# Shaping a minibinder for a CdiA-CT RNase domain

The target was a bacterial CdiA-CT RNase A domain-containing protein from Bacillaceae.

Target sequence: MPSKYRLSCLSSSFTDRATAEKVASKVLSNLNNKKAVAAWISNPQSKSKLVLSYEGAEVIGRGVKRDSTTVESMTNARIVLKKDGTGNYILTGYPN

Starting minibinder: ESFAAEMFKEKTERFSRHGNFIESKKEGNIIVKVFEDDDSTFALAYDPKKKHFLNFMSPKNKYMLDYALFVAKQQ

Computed backbone of the complex, before any changes:
Amino acid sequence: MPSKYRLSCLSSSFTDRATAEKVASKVLSNLNNKKAVAAWISNPQSKSKLVLSYEGAEVIGRGVKRDSTTVESMTNARIVLKKDGTGNYILTGYPN
Amino acid sequence: ESFAAEMFKEKTERFSRHGNFIESKKEGNIIVKVFEDDDSTFALAYDPKKKHFLNFMSPKNKYMLDYALFVAKQQ
Repeated sequence: MPSKYRLSCLSSSFTDRATAEKVASKVLSNLNNKKAVAAWISNPQSKSKLVLSYEGAEVIGRGVKRDSTTVESMTNARIVLKKDGTGNYILTGYPN
Repeated sequence: ESFAAEMFKEKTERFSRHGNFIESKKEGNIIVKVFEDDDSTFALAYDPKKKHFLNFMSPKNKYMLDYALFVAKQQ
């Protein structure tokens, strides 16, 4: 991969909708993540986006990791939340 | 109705509401759309023939279109 493109960039997709929804649900229901979301929302100085991690044992998607040119099976994921007034919403999610 | 088509449509709508549309390009069967917000560049690549969808996210990156096309062609 040309060096000018690959820094800090990840490309991936979930296997299917059921998998993506299951991952998001598990991430958002996790107690430590709930605490992180609450702290993030209640702090007006925090960034507009929050990245939450998922670590699993099963393949949930595929893609090309940062600094790689090879498509790989992926078991981990990230869910990105965005502040919206006094609440928040899922901006995006992707395997990693 | 494929998962790839649904994701491309849904994330196009979501990113359009969230950030600024930057550019789109179709190269062969591959459609790439690029968006930006205050600190990140996002892209979506979709191949309707192969039914492939890829999501891209990085810190601001003016080469995102080229990168997304490069990666999507290898699928």

Every structure and every effect on binding described here was computed rather than measured.

## The first helix

The first design put valine in place of the binder's Phe15 and came out behind in the prediction. The ring had rested against target Leu91 and Thr92. Valine could not be placed reliably, so lost reach is only a possible explanation.

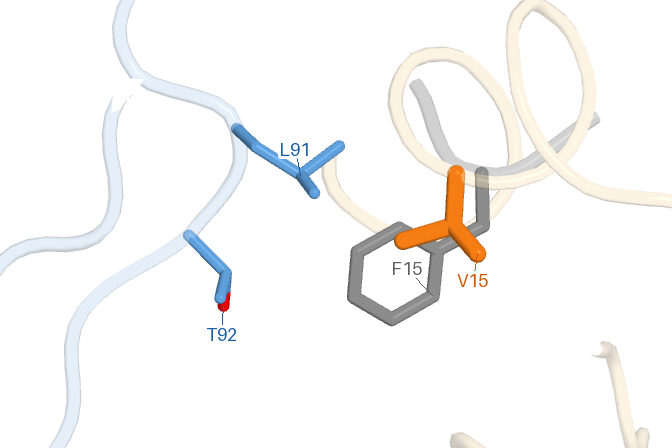
Valine (orange) in place of Phe15 (gray), with target Leu91 and Thr92 (blue). Throughout, dashed lines are the polar contacts of just the one model drawn; the discussion ignores those that don't recur across predictions.

Isoleucine in place of His18 was disfavored by the calculation. Histidine had touched target Lys82 and Leu91 and hydrogen-bonded to Tyr89. Isoleucine's side chain cannot make that bond, and its position was uncertain.

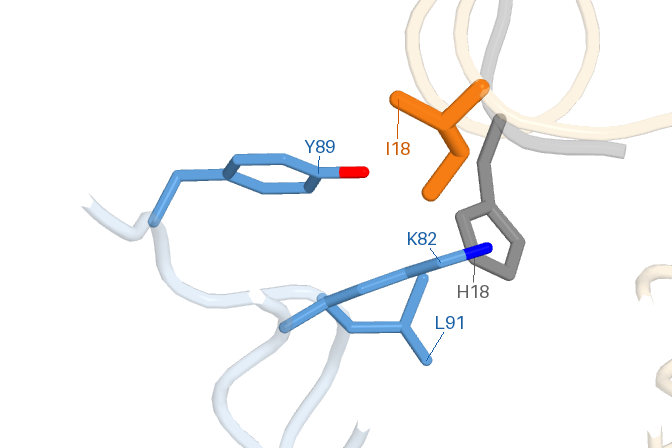
Isoleucine in place of His18, with target Lys82, Tyr89 and Leu91.

## The fourth strand and second helix

Glutamate in place of Ser58, on the fourth strand, left the prediction essentially unchanged. It kept the contact with target Cys9 and added a salt bridge to Arg66, but binder Tyr63 and Tyr67 lost target Tyr5, perhaps offsetting the gain.

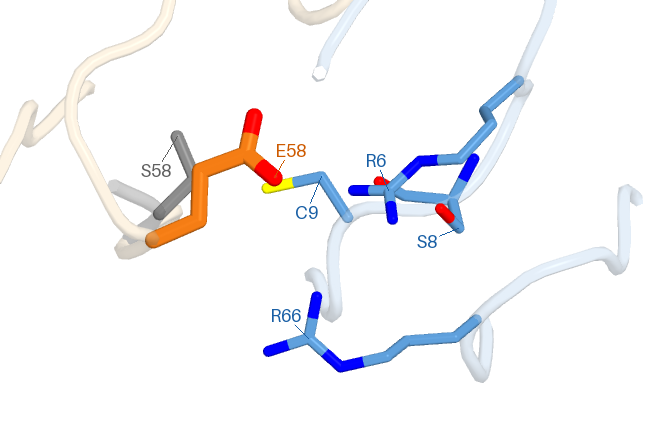
Glutamate in place of Ser58, with target Arg6, Ser8, Cys9 and Arg66.

Tyrosine in place of Phe53, on the same strand, made no appreciable predicted difference. Both residues bonded to target Ser13 through their backbone, which may explain the tolerance, although tyrosine also leaned against that serine.

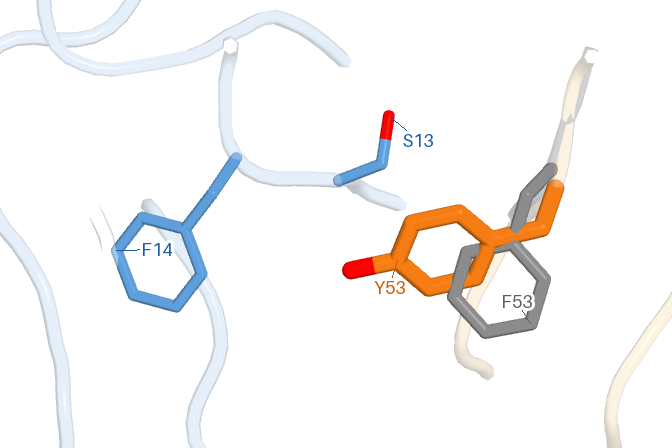
Tyrosine in place of Phe53, with target Ser13 and Phe14.

Lysine in place of Phe70, in the second helix, came out about level. The ring had covered target Met1 and Pro2, whereas lysine only grazed Tyr5. New hydrogen bonds elsewhere, to target Ser48 and Ser12, may have compensated. The starting sequence remained the template, the best design so far and the basis for the next.

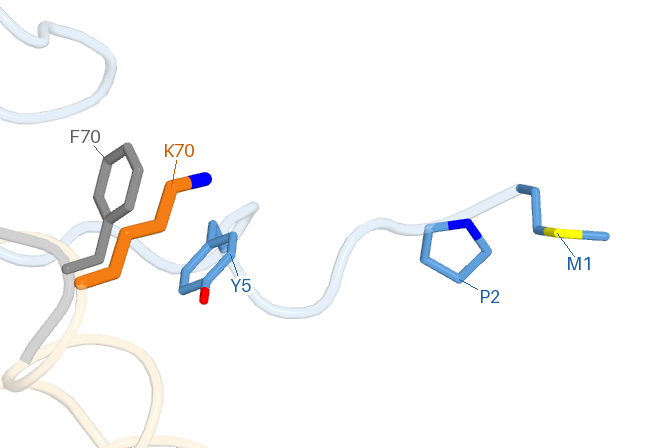
Lysine in place of Phe70, with target Met1, Pro2 and Tyr5.

Histidine in place of Leu54, on the fourth strand, came out far ahead in the prediction. Leucine had lain against target Ser12, while histidine hydrogen-bonded to Ser11, suggesting that a polar side chain suited this row of serines. Other hydrogen bonds shifted too, including a new one from binder Arg14 to the backbone of target Leu91. This design became the template.

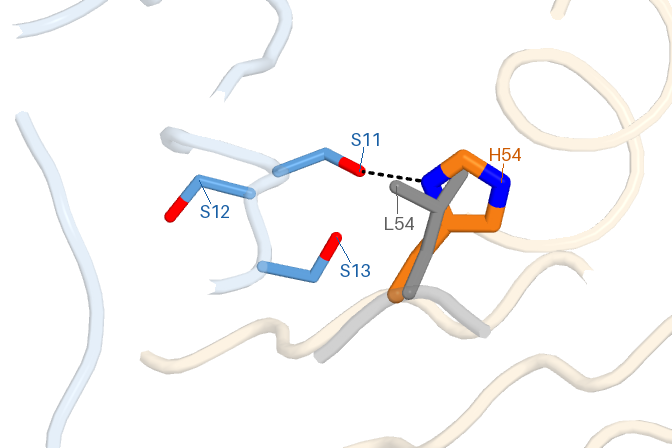
Histidine in place of Leu54, with target Ser11, Ser12 and Ser13.

With isoleucine in place of the binder's Val71, in the second helix, the predicted effect was negative. Valine had just brushed target Ser11, and isoleucine reached Val64. Binder His18, however, traded its contacts with target Tyr89 for others, so the added hydrophobic contact may have carried a cost elsewhere.

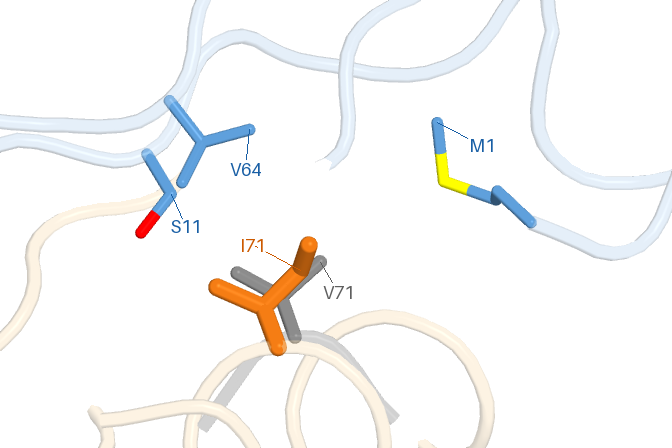
Isoleucine in place of Val71, with target Met1, Ser11 and Val64.

Glutamate in place of Ser58, now alongside His54, was disfavored. It again kept target Cys9 and paired with Arg66, while binder Asn55 lost touch with target Tyr94. On neither template did the extra salt bridge improve predicted binding.

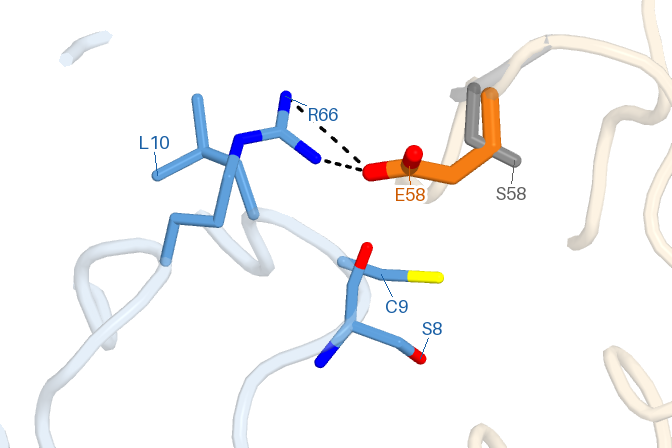
Glutamate in place of Ser58, with target Ser8, Cys9, Leu10 and Arg66.

## The first helix and the sheet

Leucine in place of Lys11, in the first helix, made the design less likely to bind, by the model. Lysine had hydrogen-bonded to target Thr92 and the backbone of Gly93. Leucine only skimmed Leu91 and Thr92, probably lacking both the reach and the donor group this site called for.

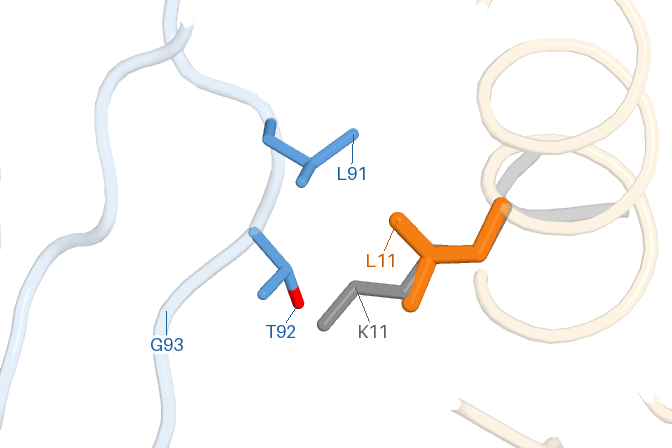
Leucine in place of Lys11, with target Leu91, Thr92 and Gly93.

Alanine in place of Lys33, on the second strand, fell far behind in the prediction. Neither residue made lasting contact with the target, so direct contacts do not explain the result. Binder Phe56 lost target Cys9 and binder Met57 lost target Lys49 and Val80, hinting at an indirect effect on the sheet.

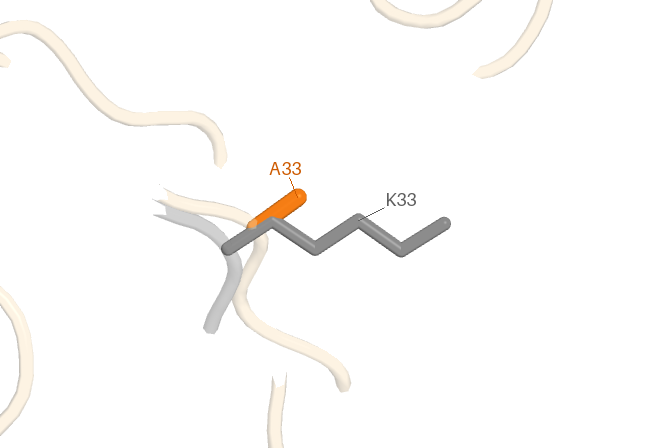
Alanine in place of Lys33, with no target residue close enough to draw.

Threonine in place of Asn55, on the fourth strand, was strongly disfavored. The backbone pairing with target Ser12 survived, but asparagine's additional bond to that serine's backbone disappeared, as did its contact with Tyr94. The shorter, branched threonine apparently could not stand in for the amide.

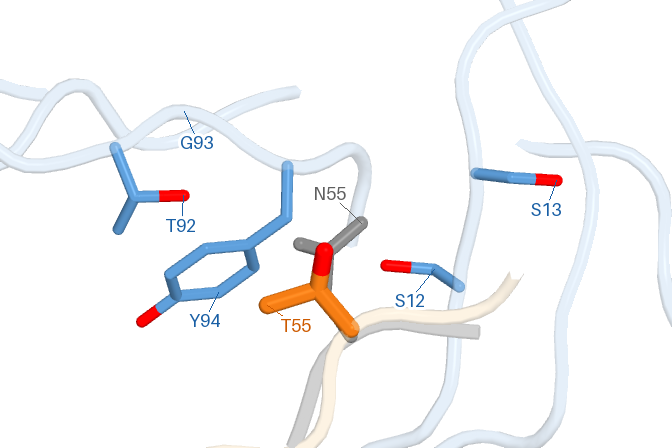
Threonine in place of Asn55, with target Ser12, Ser13, Thr92, Gly93 and Tyr94.

Phenylalanine in place of Arg14, in the first helix, had a large negative predicted effect. The ring settled against target Tyr89 and Leu91 but gave up arginine's bond to the Leu91 backbone. Neighboring binder Phe15 lost target Leu91 and Thr92, as though the two rings competed for one patch.

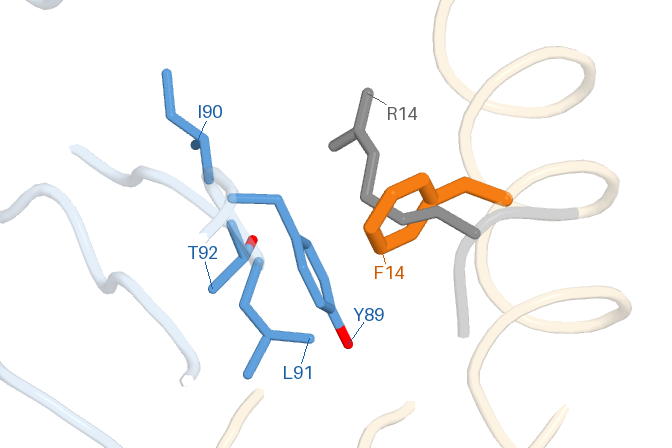
Phenylalanine in place of Arg14, with target Tyr89, Ile90, Leu91 and Thr92.

## The second helix and the target's N-terminus

Serine in place of Tyr67 left the design much less likely to bind, by the model. Tyrosine had spanned target Tyr5, Ser8 and Cys9 and hydrogen-bonded to the Cys9 backbone. Serine, presumably too small to fill that space, made only glancing contact with target Arg6 and Leu7.

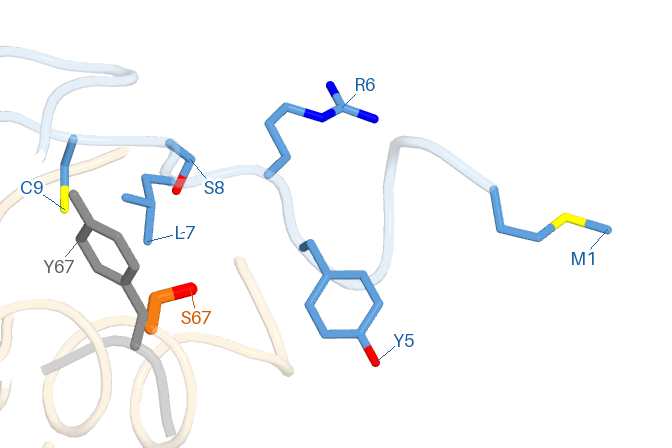
Serine in place of Tyr67, with target Met1, Tyr5, Arg6, Leu7, Ser8 and Cys9.

Glutamate in place of Phe70 came out far behind. In this template the ring sat against target Tyr5, which glutamate scarcely reached. Since lysine had been tolerated earlier, losing the ring may not be the whole explanation: the negative charge or the changed template could matter.

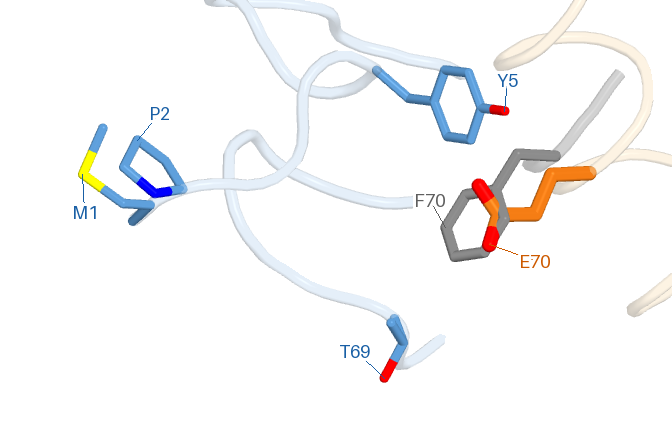
Glutamate in place of Phe70, with target Met1, Pro2, Tyr5 and Thr69.

Valine in place of Tyr67 was heavily disfavored by the calculation. It still touched target Cys9 but lost Tyr5, Ser8 and the hydrogen bond. Together with the serine result, this suggested that neither a small polar nor a small hydrophobic residue could replace tyrosine's combination of ring and hydroxyl.

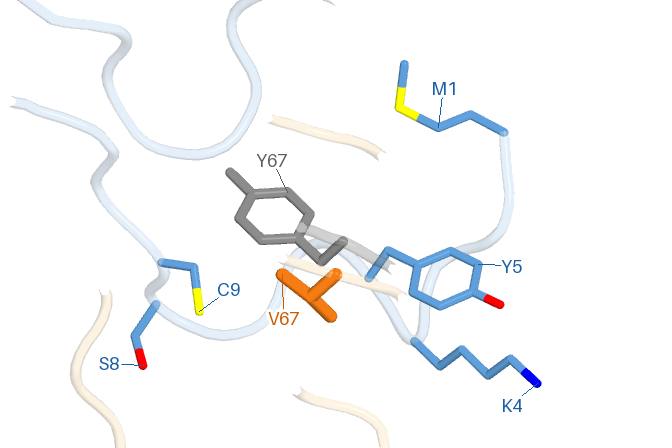
Valine in place of Tyr67, with target Met1, Lys4, Tyr5, Ser8 and Cys9.

## The loop after the first helix

With leucine in place of Gly19, the predicted effect was positive. Glycine had made no consistent target contact, whereas leucine met target Leu91, plausibly extending the hydrophobic cover provided by binder Phe15 and Phe42. The gain came despite the loss of binder Arg14's bond to target Leu91 and binder His18's bond to target Lys82. Leu19 joined His54 in the template.

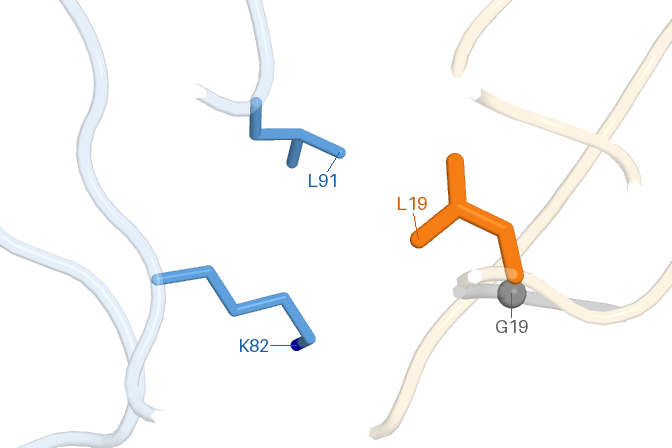
Leucine in place of Gly19, with target Lys82 and Leu91.

## Along the second helix

Isoleucine in place of the binder's Val71, tried on this new template, fell far behind in the prediction. It again reached target Val64 where valine had only grazed Ser11, but binder Tyr67 lost target Ser8 and its bond to Cys9. On both templates, the extra bulk seemed to disturb contacts elsewhere.

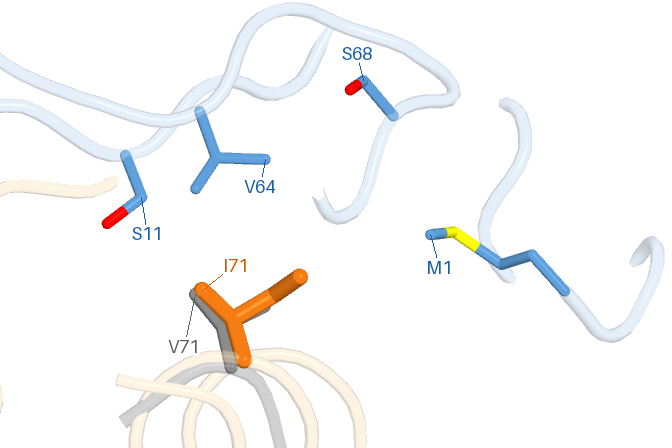
Isoleucine in place of Val71, with target Met1, Ser11, Val64 and Ser68.

Leucine in place of Phe70 was strongly disfavored. It retained the ring's contacts with target Met1 and Tyr5 but lost Pro2, and binder Tyr67 lost target Ser8. Given the earlier tolerance of lysine, the ring may have mattered mainly in the templates carrying His54.

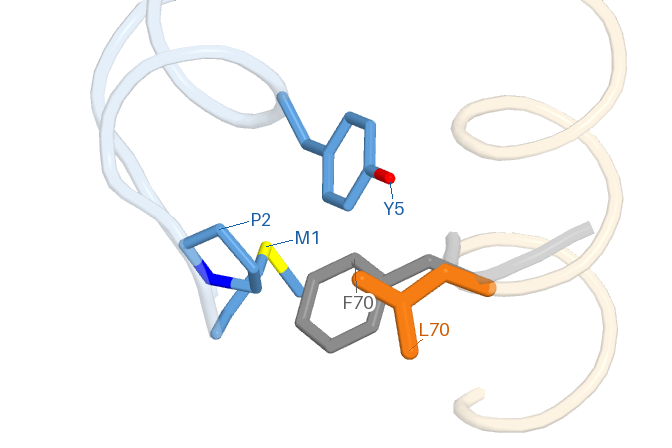
Leucine in place of Phe70, with target Met1, Pro2 and Tyr5.

## The whole interface

The best design carried histidine in place of Leu54 and leucine in place of Gly19. It came out far ahead of the start, with a confidently predicted interface.

Final sequence: ESFAAEMFKEKTERFSRHLNFIESKKEGNIIVKVFEDDDSTFALAYDPKKKHFHNFMSPKNKYMLDYALFVAKQQ

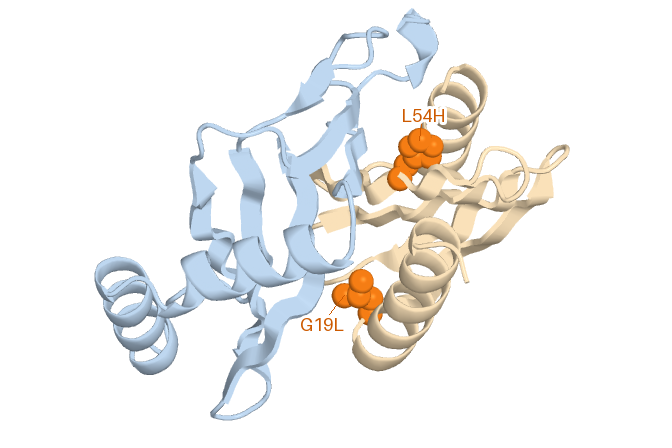
The final complex, with the target pale blue, the binder pale orange, and the substituted Leu19 and His54 side chains as orange spheres.

Along the target's serine-rich strand, the predictions favored backbone pairing supported by polar side chains: asparagine at binder position 55 and histidine at 54, although histidine's bond to target Ser11 was no longer evident in the final complex. Around target Leu91, they favored hydrophobic cover from binder Phe15 and Leu19, bordered by the hydrogen-bonding side chains of Lys11, Arg14 and His18. At the target's N-terminus they preferred aromatic rings, namely binder Tyr67 and, in the later templates, Phe70. Acidic binder residues also formed salt bridges, Glu6 and Glu10 with target Arg17 and Asp37 and Asp39 with target Lys49, but their importance went untested.

The predictions argued against shrinking binder Phe15 or Tyr67, putting hydrophobic residues at 11, 14 or 18, enlarging Val71, or trimming Lys33, even though it lay away from the target. A new contact alone was no guarantee of better predicted binding, and had to be weighed against what the rest of the interface gave up.